A lysine on one helix of the target sits among acidic binder side chains, at the edge of a sheet rich in glycines and hydrophobic residues. It belongs to a Ysc84 actin-binding domain-containing protein from Gemmatimonadota, here paired with a 94-residue, three-helix minibinder. Every structure and outcome below is computed, and none has been tested at the bench.

The target: MDPSCPAVRRSIAMPLCLSRCFALGVQLGLLVPAAQAQSQPHEKLAERARRAGEIIAELVKEPDHSPPQSLLEKATCVAAVPEVVQVGLGLGGKVGFGLASCRTPAGWSLPTFVGLKGGTFGLQIGGQAADVVLVFLNQNAPRLIAASSFDLGGQASVAAGPVGRNLSAETDYKLTAEIYTYSKTKGLFAGINLAGTKWEIDSKANKAVYGGSRSADVKGLLATSGTGGPGLVQPFLNSLQKNIGPLKP

The starting binder: SEEERRRENRRYRRERLMRYLMGEIVTQTDKYGPDFGKKFGKAAAAGDKKEMDKATAKFKANMDKEMDKVYDKAQDDELSDETDEEDFRREERQ

The predicted pose of the binder on its target:
Amino acid sequence: MDPSCPAVRRSIAMPLCLSRCFALGVQLGLLVPAAQAQSQPHEKLAERARRAGEIIAELVKEPDHSPPQSLLEKATCVAAVPEVVQVGLGLGGKVGFGLASCRTPAGWSLPTFVGLKGGTFGLQIGGQAADVVLVFLNQNAPRLIAASSFDLGGQASVAAGPVGRNLSAETDYKLTAEIYTYSKTKGLFAGINLAGTKWEIDSKANKAVYGGSRSADVKGLLATSGTGGPGLVQPFLNSLQKNIGPLKP
Amino acid sequence: SEEERRRENRRYRRERLMRYLMGEIVTQTDKYGPDFGKKFGKAAAAGDKKEMDKATAKFKANMDKEMDKVYDKAQDDELSDETDEEDFRREERQ
Repeated sequence: MDPSCPAVRRSIAMPLCLSRCFALGVQLGLLVPAAQAQSQPHEKLAERARRAGEIIAELVKEPDHSPPQSLLEKATCVAAVPEVVQVGLGLGGKVGFGLASCRTPAGWSLPTFVGLKGGTFGLQIGGQAADVVLVFLNQNAPRLIAASSFDLGGQASVAAGPVGRNLSAETDYKLTAEIYTYSKTKGLFAGINLAGTKWEIDSKANKAVYGGSRSADVKGLLATSGTGGPGLVQPFLNSLQKNIGPLKP
Repeated sequence: SEEERRRENRRYRRERLMRYLMGEIVTQTDKYGPDFGKKFGKAAAAGDKKEMDKATAKFKANMDKEMDKVYDKAQDDELSDETDEEDFRREERQ
């Protein structure tokens, strides 16, 4: 019988479409659903979104190593970049891919896909991977993020993020930068300074997930509530809502 | 299990990207390293911090330009429907 599937590529010899999905195979016990599950398009992007969501949950897990609640309440946008790879032999480079979302009146926005890259200097030998989170405080952050690229520390100030859930902005630290960054290699999150790293919109990923016309308008994505958006990005948005969401700017 | 498969796929992707990046770093260090070492060493011997900073900035600009190649390749790998193991085997044949 016909294993009709919405995204069948027609490369399978004979998808008989239309009306019959429940009619048979079932009758049956055939493995059509399993085959479709194994061929999910853009599975690597879905994994990026799942990891980005997990990173947000990990960021707030330990009170002494979490961003201050007062800082998260002011977050205009948040980016999570899983497994930023850094390699060096005295001189080096880094590359990583993630997602970013901004607050809207109706919740966290549809995310844009993003990348980090750049050369580095240091006495590091070998390679490592670190999960990175960027917290944007400036109300203009969606415009900055939607720019095709920018240098951290160049167009927007960046600093190592303070840690300690109960710290007060007025007495324990000052919010003097527009972007605060956190990194986890093997242990707990800590503030790091990523000045000199280049931020870039991942336009190919955006096009793959949102289609050509919508992906060209990143400002529009970041102004649109993510509720009801593509299932692929929901693990990231759900994590933002759960772990940062009840807090309001 | 499914979670173990996902973890293994993440490991393959990370290791592949590390290999791309290390290979590019080695190649670019061989290409640009001698000129940087000569200019930086000359400036350092003269105590000329401005020239030291200039040599460093030029080398970083060259490295940033070459990081675009690694970034683009990794970006394309993220869009592939092939498994990470299939991508790895294809690259070994190249």

Each variant makes one swap in the working design, the best binder so far.

What does p.Asp84Phe do in the binder's third helix? Asp84 forms a salt bridge with that target lysine, Lys44. Predicted binding is about the same, so Asp84 stays. The phenylalanine finds no lasting partner, but binder Asp77 now forms a salt bridge with Lys44, which may compensate.

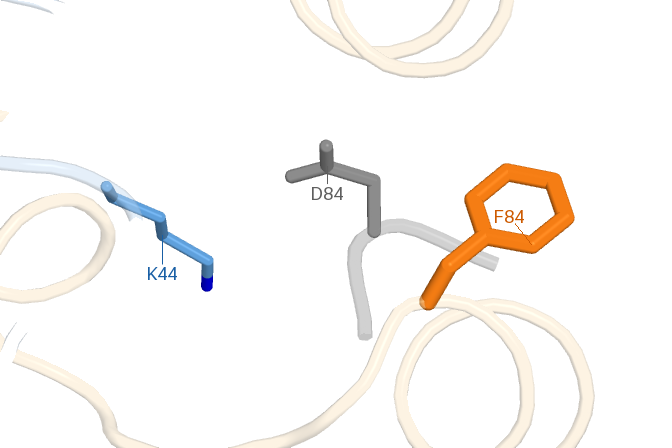
The p.Asp84Phe swap near target Lys44, with the old side chain gray, the new one orange and the target blue. Here and below, any dashes link polar atoms that lie close in one sampled model; the text counts only contacts that most of the models share.

How does p.Glu82Asn fare in the preceding loop? Glu82 hydrogen bonds to target Lys44 through its backbone. Predicted binding is stronger, and Asn82 joins the working design. The backbone bond persists, while binder Arg13 gains a hydrogen bond to the backbone of target Glu83 and binder Asp84 loses its salt bridge. These shifts do not clearly explain the gain.

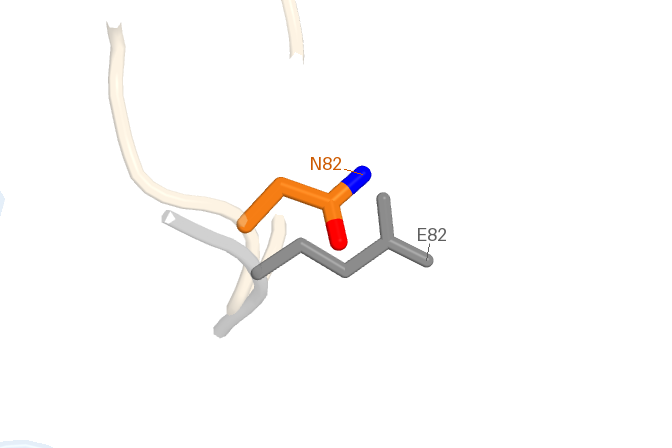
The p.Glu82Asn swap in the binder's loop.

What if p.Asn82Asp puts a negative charge there? Asn82 holds target Lys44 by its backbone alone. The prediction hardly moves, and Asn82 stays. Aspartate makes the same bond, although binder Ser80 loses its own hydrogen bond to the lysine.

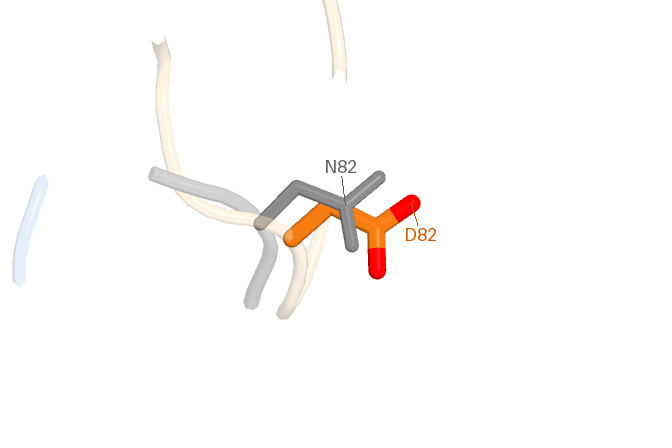
The p.Asn82Asp swap in the binder's loop.

Does p.Gln28Val matter in the first helix? Gln28 has no consistent contact with the target. The variant is predicted to bind more tightly and becomes the working design. Valine has no consistent contact here either, but binder Lys60 and Val70 now rest against target Gly196 and Val95, respectively, and binder Asp84 regains its salt bridge. The benefit may be indirect.

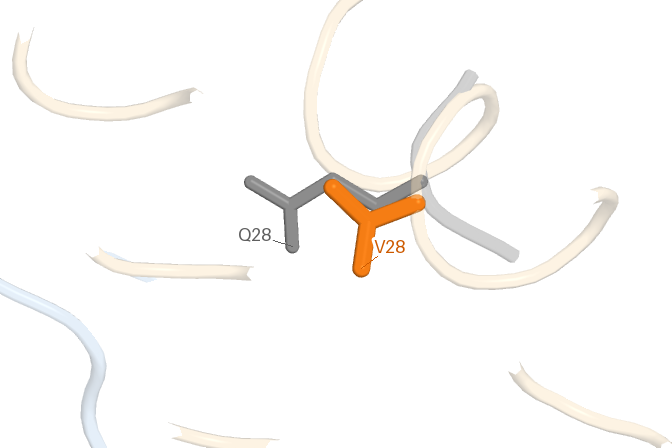
The p.Gln28Val swap in the binder's first helix.

With Val28 in place, what comes of the reversal p.Asn82Glu? Asn82 still offers its backbone to target Lys44. Predicted binding is essentially unchanged, so Asn82 remains. Glutamate keeps that bond, and the tie suggests that asparagine's earlier advantage depends on the surrounding design.

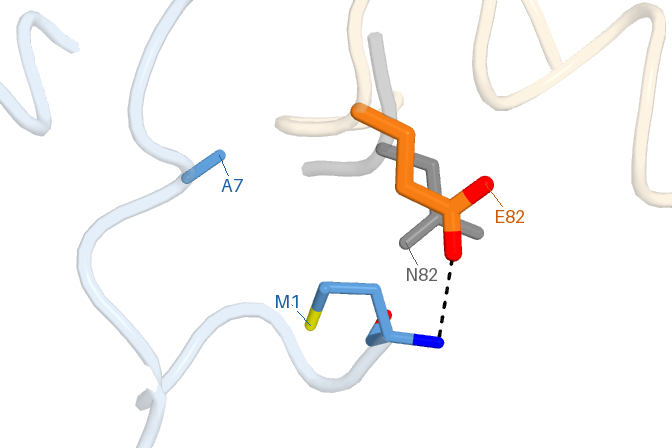
The p.Asn82Glu swap, with target Met1 and Ala7.

How does the center of the interface respond to p.Leu21Phe? Leu21, in the first helix, rests against target Val85, Val87, Gly93 and Lys94. Predicted binding is weaker, and leucine stays. The ring keeps those neighbors and adds target Val95, but binder Ile25 loses touch with target Gly92, as does binder Lys60 with target Phe121. A bulky, rigid ring may keep nearby residues from settling onto the sheet.

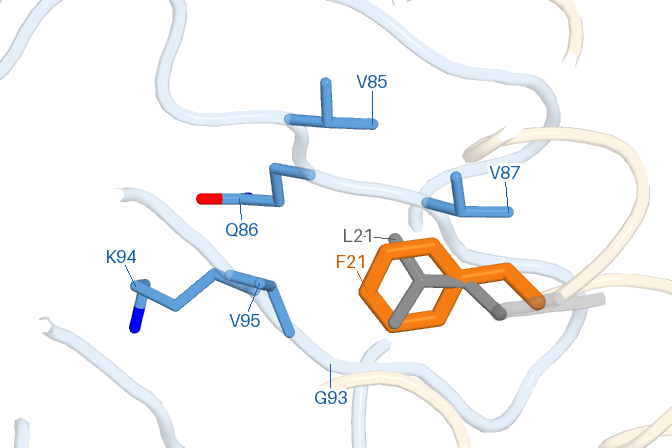
The p.Leu21Phe swap among target Val85, Val87, Gly93, Lys94 and Val95.

What about p.Arg10Tyr, earlier in the same helix? Arg10 forms a salt bridge with target Glu47 and lies against target Glu83 and the like-charged Arg51. This variant is predicted to bind more weakly and is set aside. Tyrosine touches the same residues but cannot form the salt bridge, and binder Arg6 loses its pairing with target Glu54. Those attractions probably outweigh any relief from repulsion by Arg51.

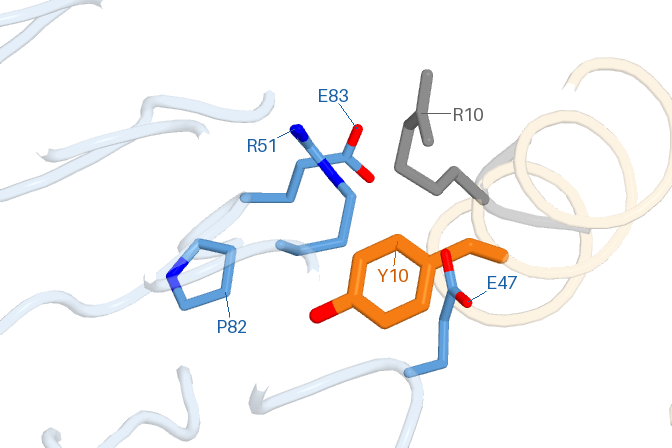
The p.Arg10Tyr swap beside target Glu47, Arg51, Pro82 and Glu83.

What happens when p.Glu24Phe trades an acid for a ring? Glu24, also in the first helix, has no regular partner on the target. Predicted binding is stronger, and Phe24 is carried forward. The ring only brushes target Gly92, Gly93 and Gly119, but binder Leu17, Leu21 and Ile25 gain contacts on the sheet, even as binder Lys60 loses its own. Glycines leave the backbone exposed, and such a flat patch may suit a ring better than a charge that needs water.

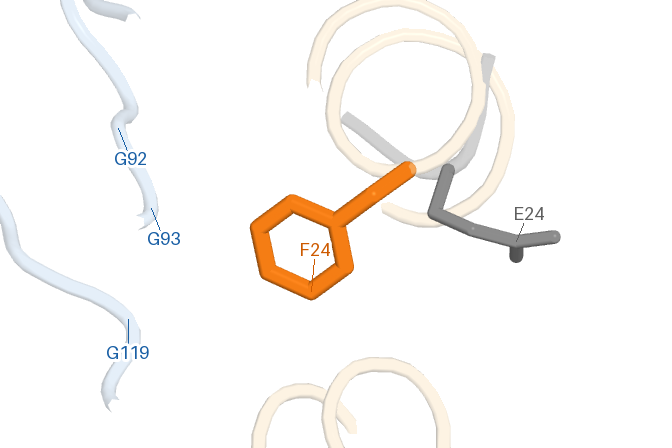
The p.Glu24Phe swap over target Gly92, Gly93 and Gly119.

Does removing a charge from the second helix with p.Asp76Asn change anything? Asp76 makes a salt bridge with target Lys204. Predicted binding holds level, and Asp76 stays. Asparagine hydrogen bonds to the same lysine, apparently an adequate substitute.

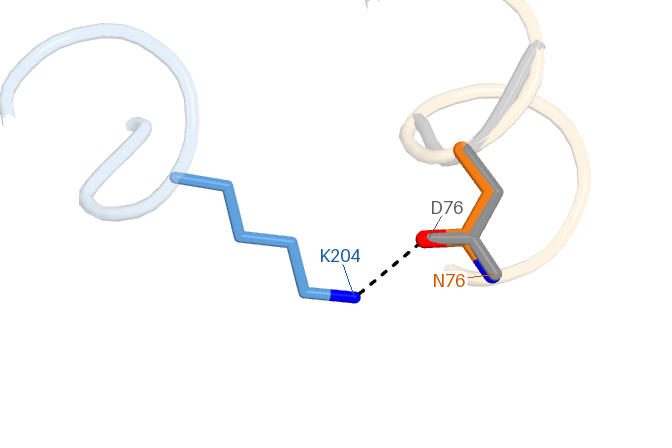
The p.Asp76Asn swap next to target Lys204.

How does the sheet receive the more polar p.Ile25His? Ile25, in the first helix, nestles against target Val87, Gly88, Leu91 and Gly92. The variant is predicted to bind about as tightly, and Ile25 is kept. Histidine leans on target Leu89 and hydrogen bonds to the backbone of Leu91, perhaps an even trade for the lost packing.

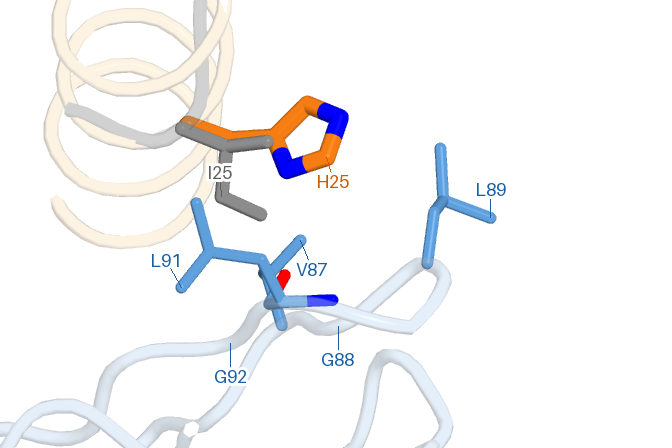
The p.Ile25His swap with target Val87, Gly88, Leu89, Leu91 and Gly92.

What does a positive charge in the loop, p.Asn82Arg, bring? Asn82 has only its backbone bond to target Lys44. Predicted binding is similar, leaving the working design as it is. Arginine preserves the bond, so side-chain charge seems to matter little here.

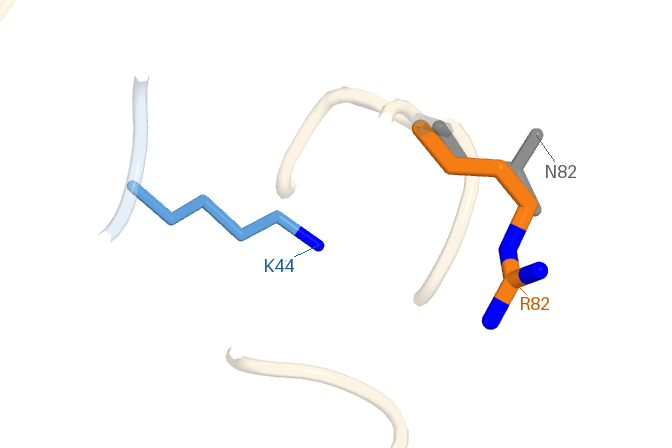
The p.Asn82Arg swap near target Lys44.

Where does p.Met22Phe lead? Met22 reaches from the first helix to target Val87. There is little change in predicted binding, and methionine stays. Phenylalanine meets the same valine, so its extra bulk appears to find nothing more to cover.

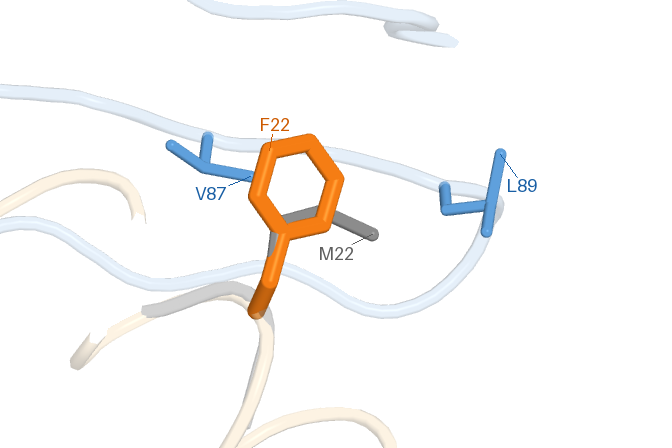
The p.Met22Phe swap beside target Val87 and Leu89.

How does a branched side chain, p.Met67Ile, do in the second helix? Met67 lies across target Gly93, Lys117 and Gly118. Predicted binding is comparable, and Met67 remains. Isoleucine reaches only Gly118, and binder Leu17 and Leu21 lose target Val95. Renewed contact between binder Lys60 and target Phe121 may offset this.

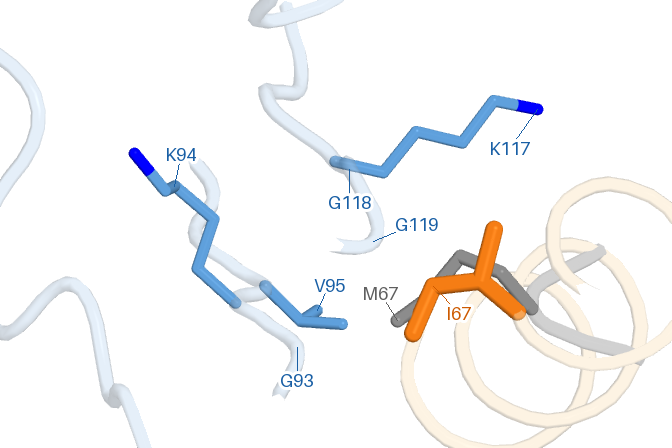
The p.Met67Ile swap with target Gly93, Val95, Lys117 and Gly118.

What if p.Leu21Val shrinks the central leucine? Leu21 now spans target Val85 through Val87 and Gly93 through Val95. Predicted binding stays about even, and leucine is retained. Valine touches just Val87 and Gly93. Together with the phenylalanine result, this suggests the position tolerates losing bulk better than gaining it.

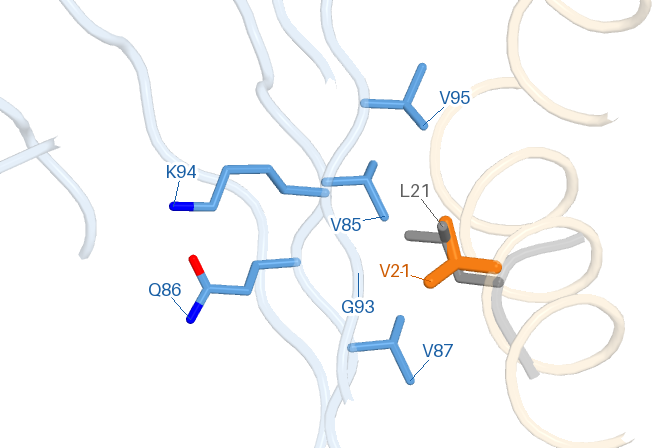
The p.Leu21Val swap among target Val85 through Val87 and Gly93 through Val95.

How does the loop take a smaller polar residue, p.Asn82Ser? Asn82 is linked to target Lys44 by its backbone hydrogen bond. Predicted binding barely shifts, and asparagine stays. Serine makes the same bond, which presumably survives because it does not involve this position's side chain.

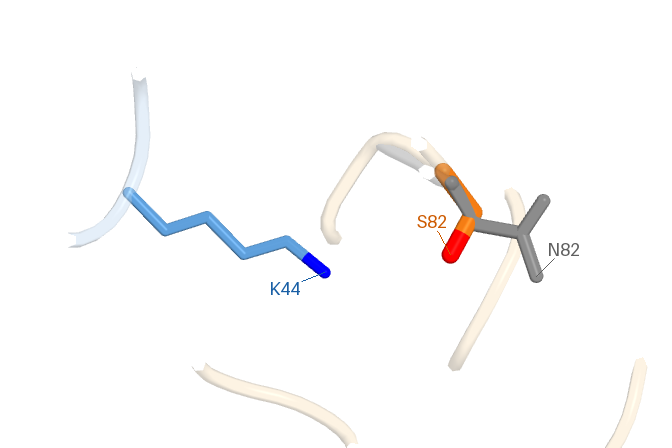
The p.Asn82Ser swap near target Lys44.

Does the hydroxyl added by p.Phe59Tyr make a difference? Phe59, in the second helix, sits against target Leu91 and Phe121. The variant is predicted to bind much as before, so Phe59 stays. Tyrosine keeps Phe121 and loses Leu91, while binder Met63 now meets Phe121, possibly making up the difference.

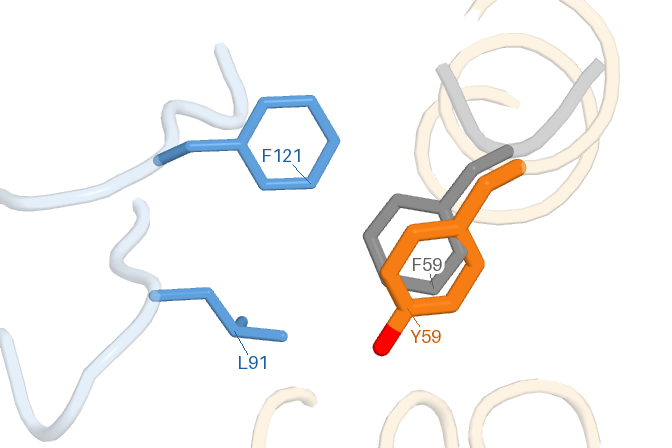
The p.Phe59Tyr swap beside target Leu91 and Phe121.

The best design overall carries p.Glu24Phe, p.Gln28Val and p.Glu82Asn. It is predicted to bind far more tightly than the starting binder, and its interface is modelled with confidence.

Its sequence: SEEERRRENRRYRRERLMRYLMGFIVTVTDKYGPDFGKKFGKAAAAGDKKEMDKATAKFKANMDKEMDKVYDKAQDDELSDNTDEEDFRREERQ

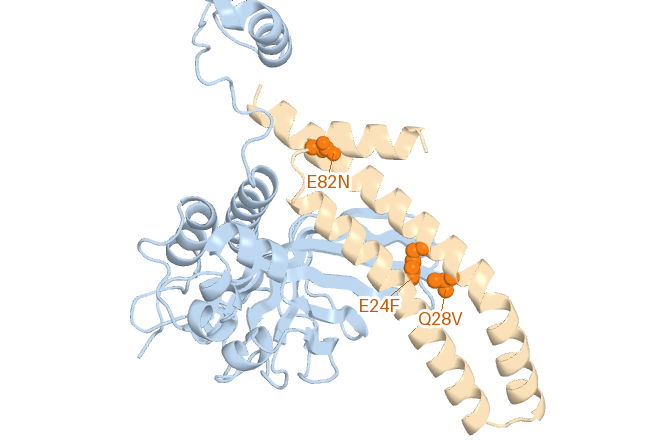
The whole final complex, with the target pale blue, the binder pale orange and the side chains of binder Phe24, Val28 and Asn82 as orange spheres.

What does this target want from a binder? The predictions favor a hydrophobic face laid across its glycine-rich sheet. Binder Leu17, Met18, Leu21, Met22 and Ile25 cover the area around target Val85, Val87 and Val95. From the second helix, binder Phe59, Met63, Met67 and Tyr71 extend that cover from target Leu91 and Phe121 to Phe97. Position 21 does best with a modest aliphatic side chain, leucine or valine, while positions 22, 25, 59 and 67 each accept the one alternative tried. Nonpolar residues are favored at 24 and 28, even with little direct contact, though Val28 does reach target Leu91 in the final complex.

Around that face, the predictions favor complementary charges. Binder Arg6, Arg10 and Arg14 engage the target's Glu47, Glu54 and Glu83, and binder Asp68, Asp76, Glu78 and Asp87 pair with target Lys117, Lys204, Arg48 and Lys44, respectively. A neutral hydrogen bond serves about as well at position 76, and position 82 holds Lys44 through its backbone with a range of polar or charged side chains. The things to avoid are a bulky ring at binder position 21, an acid at 24 beside the target's glycines, and giving up the salt bridge at position 10.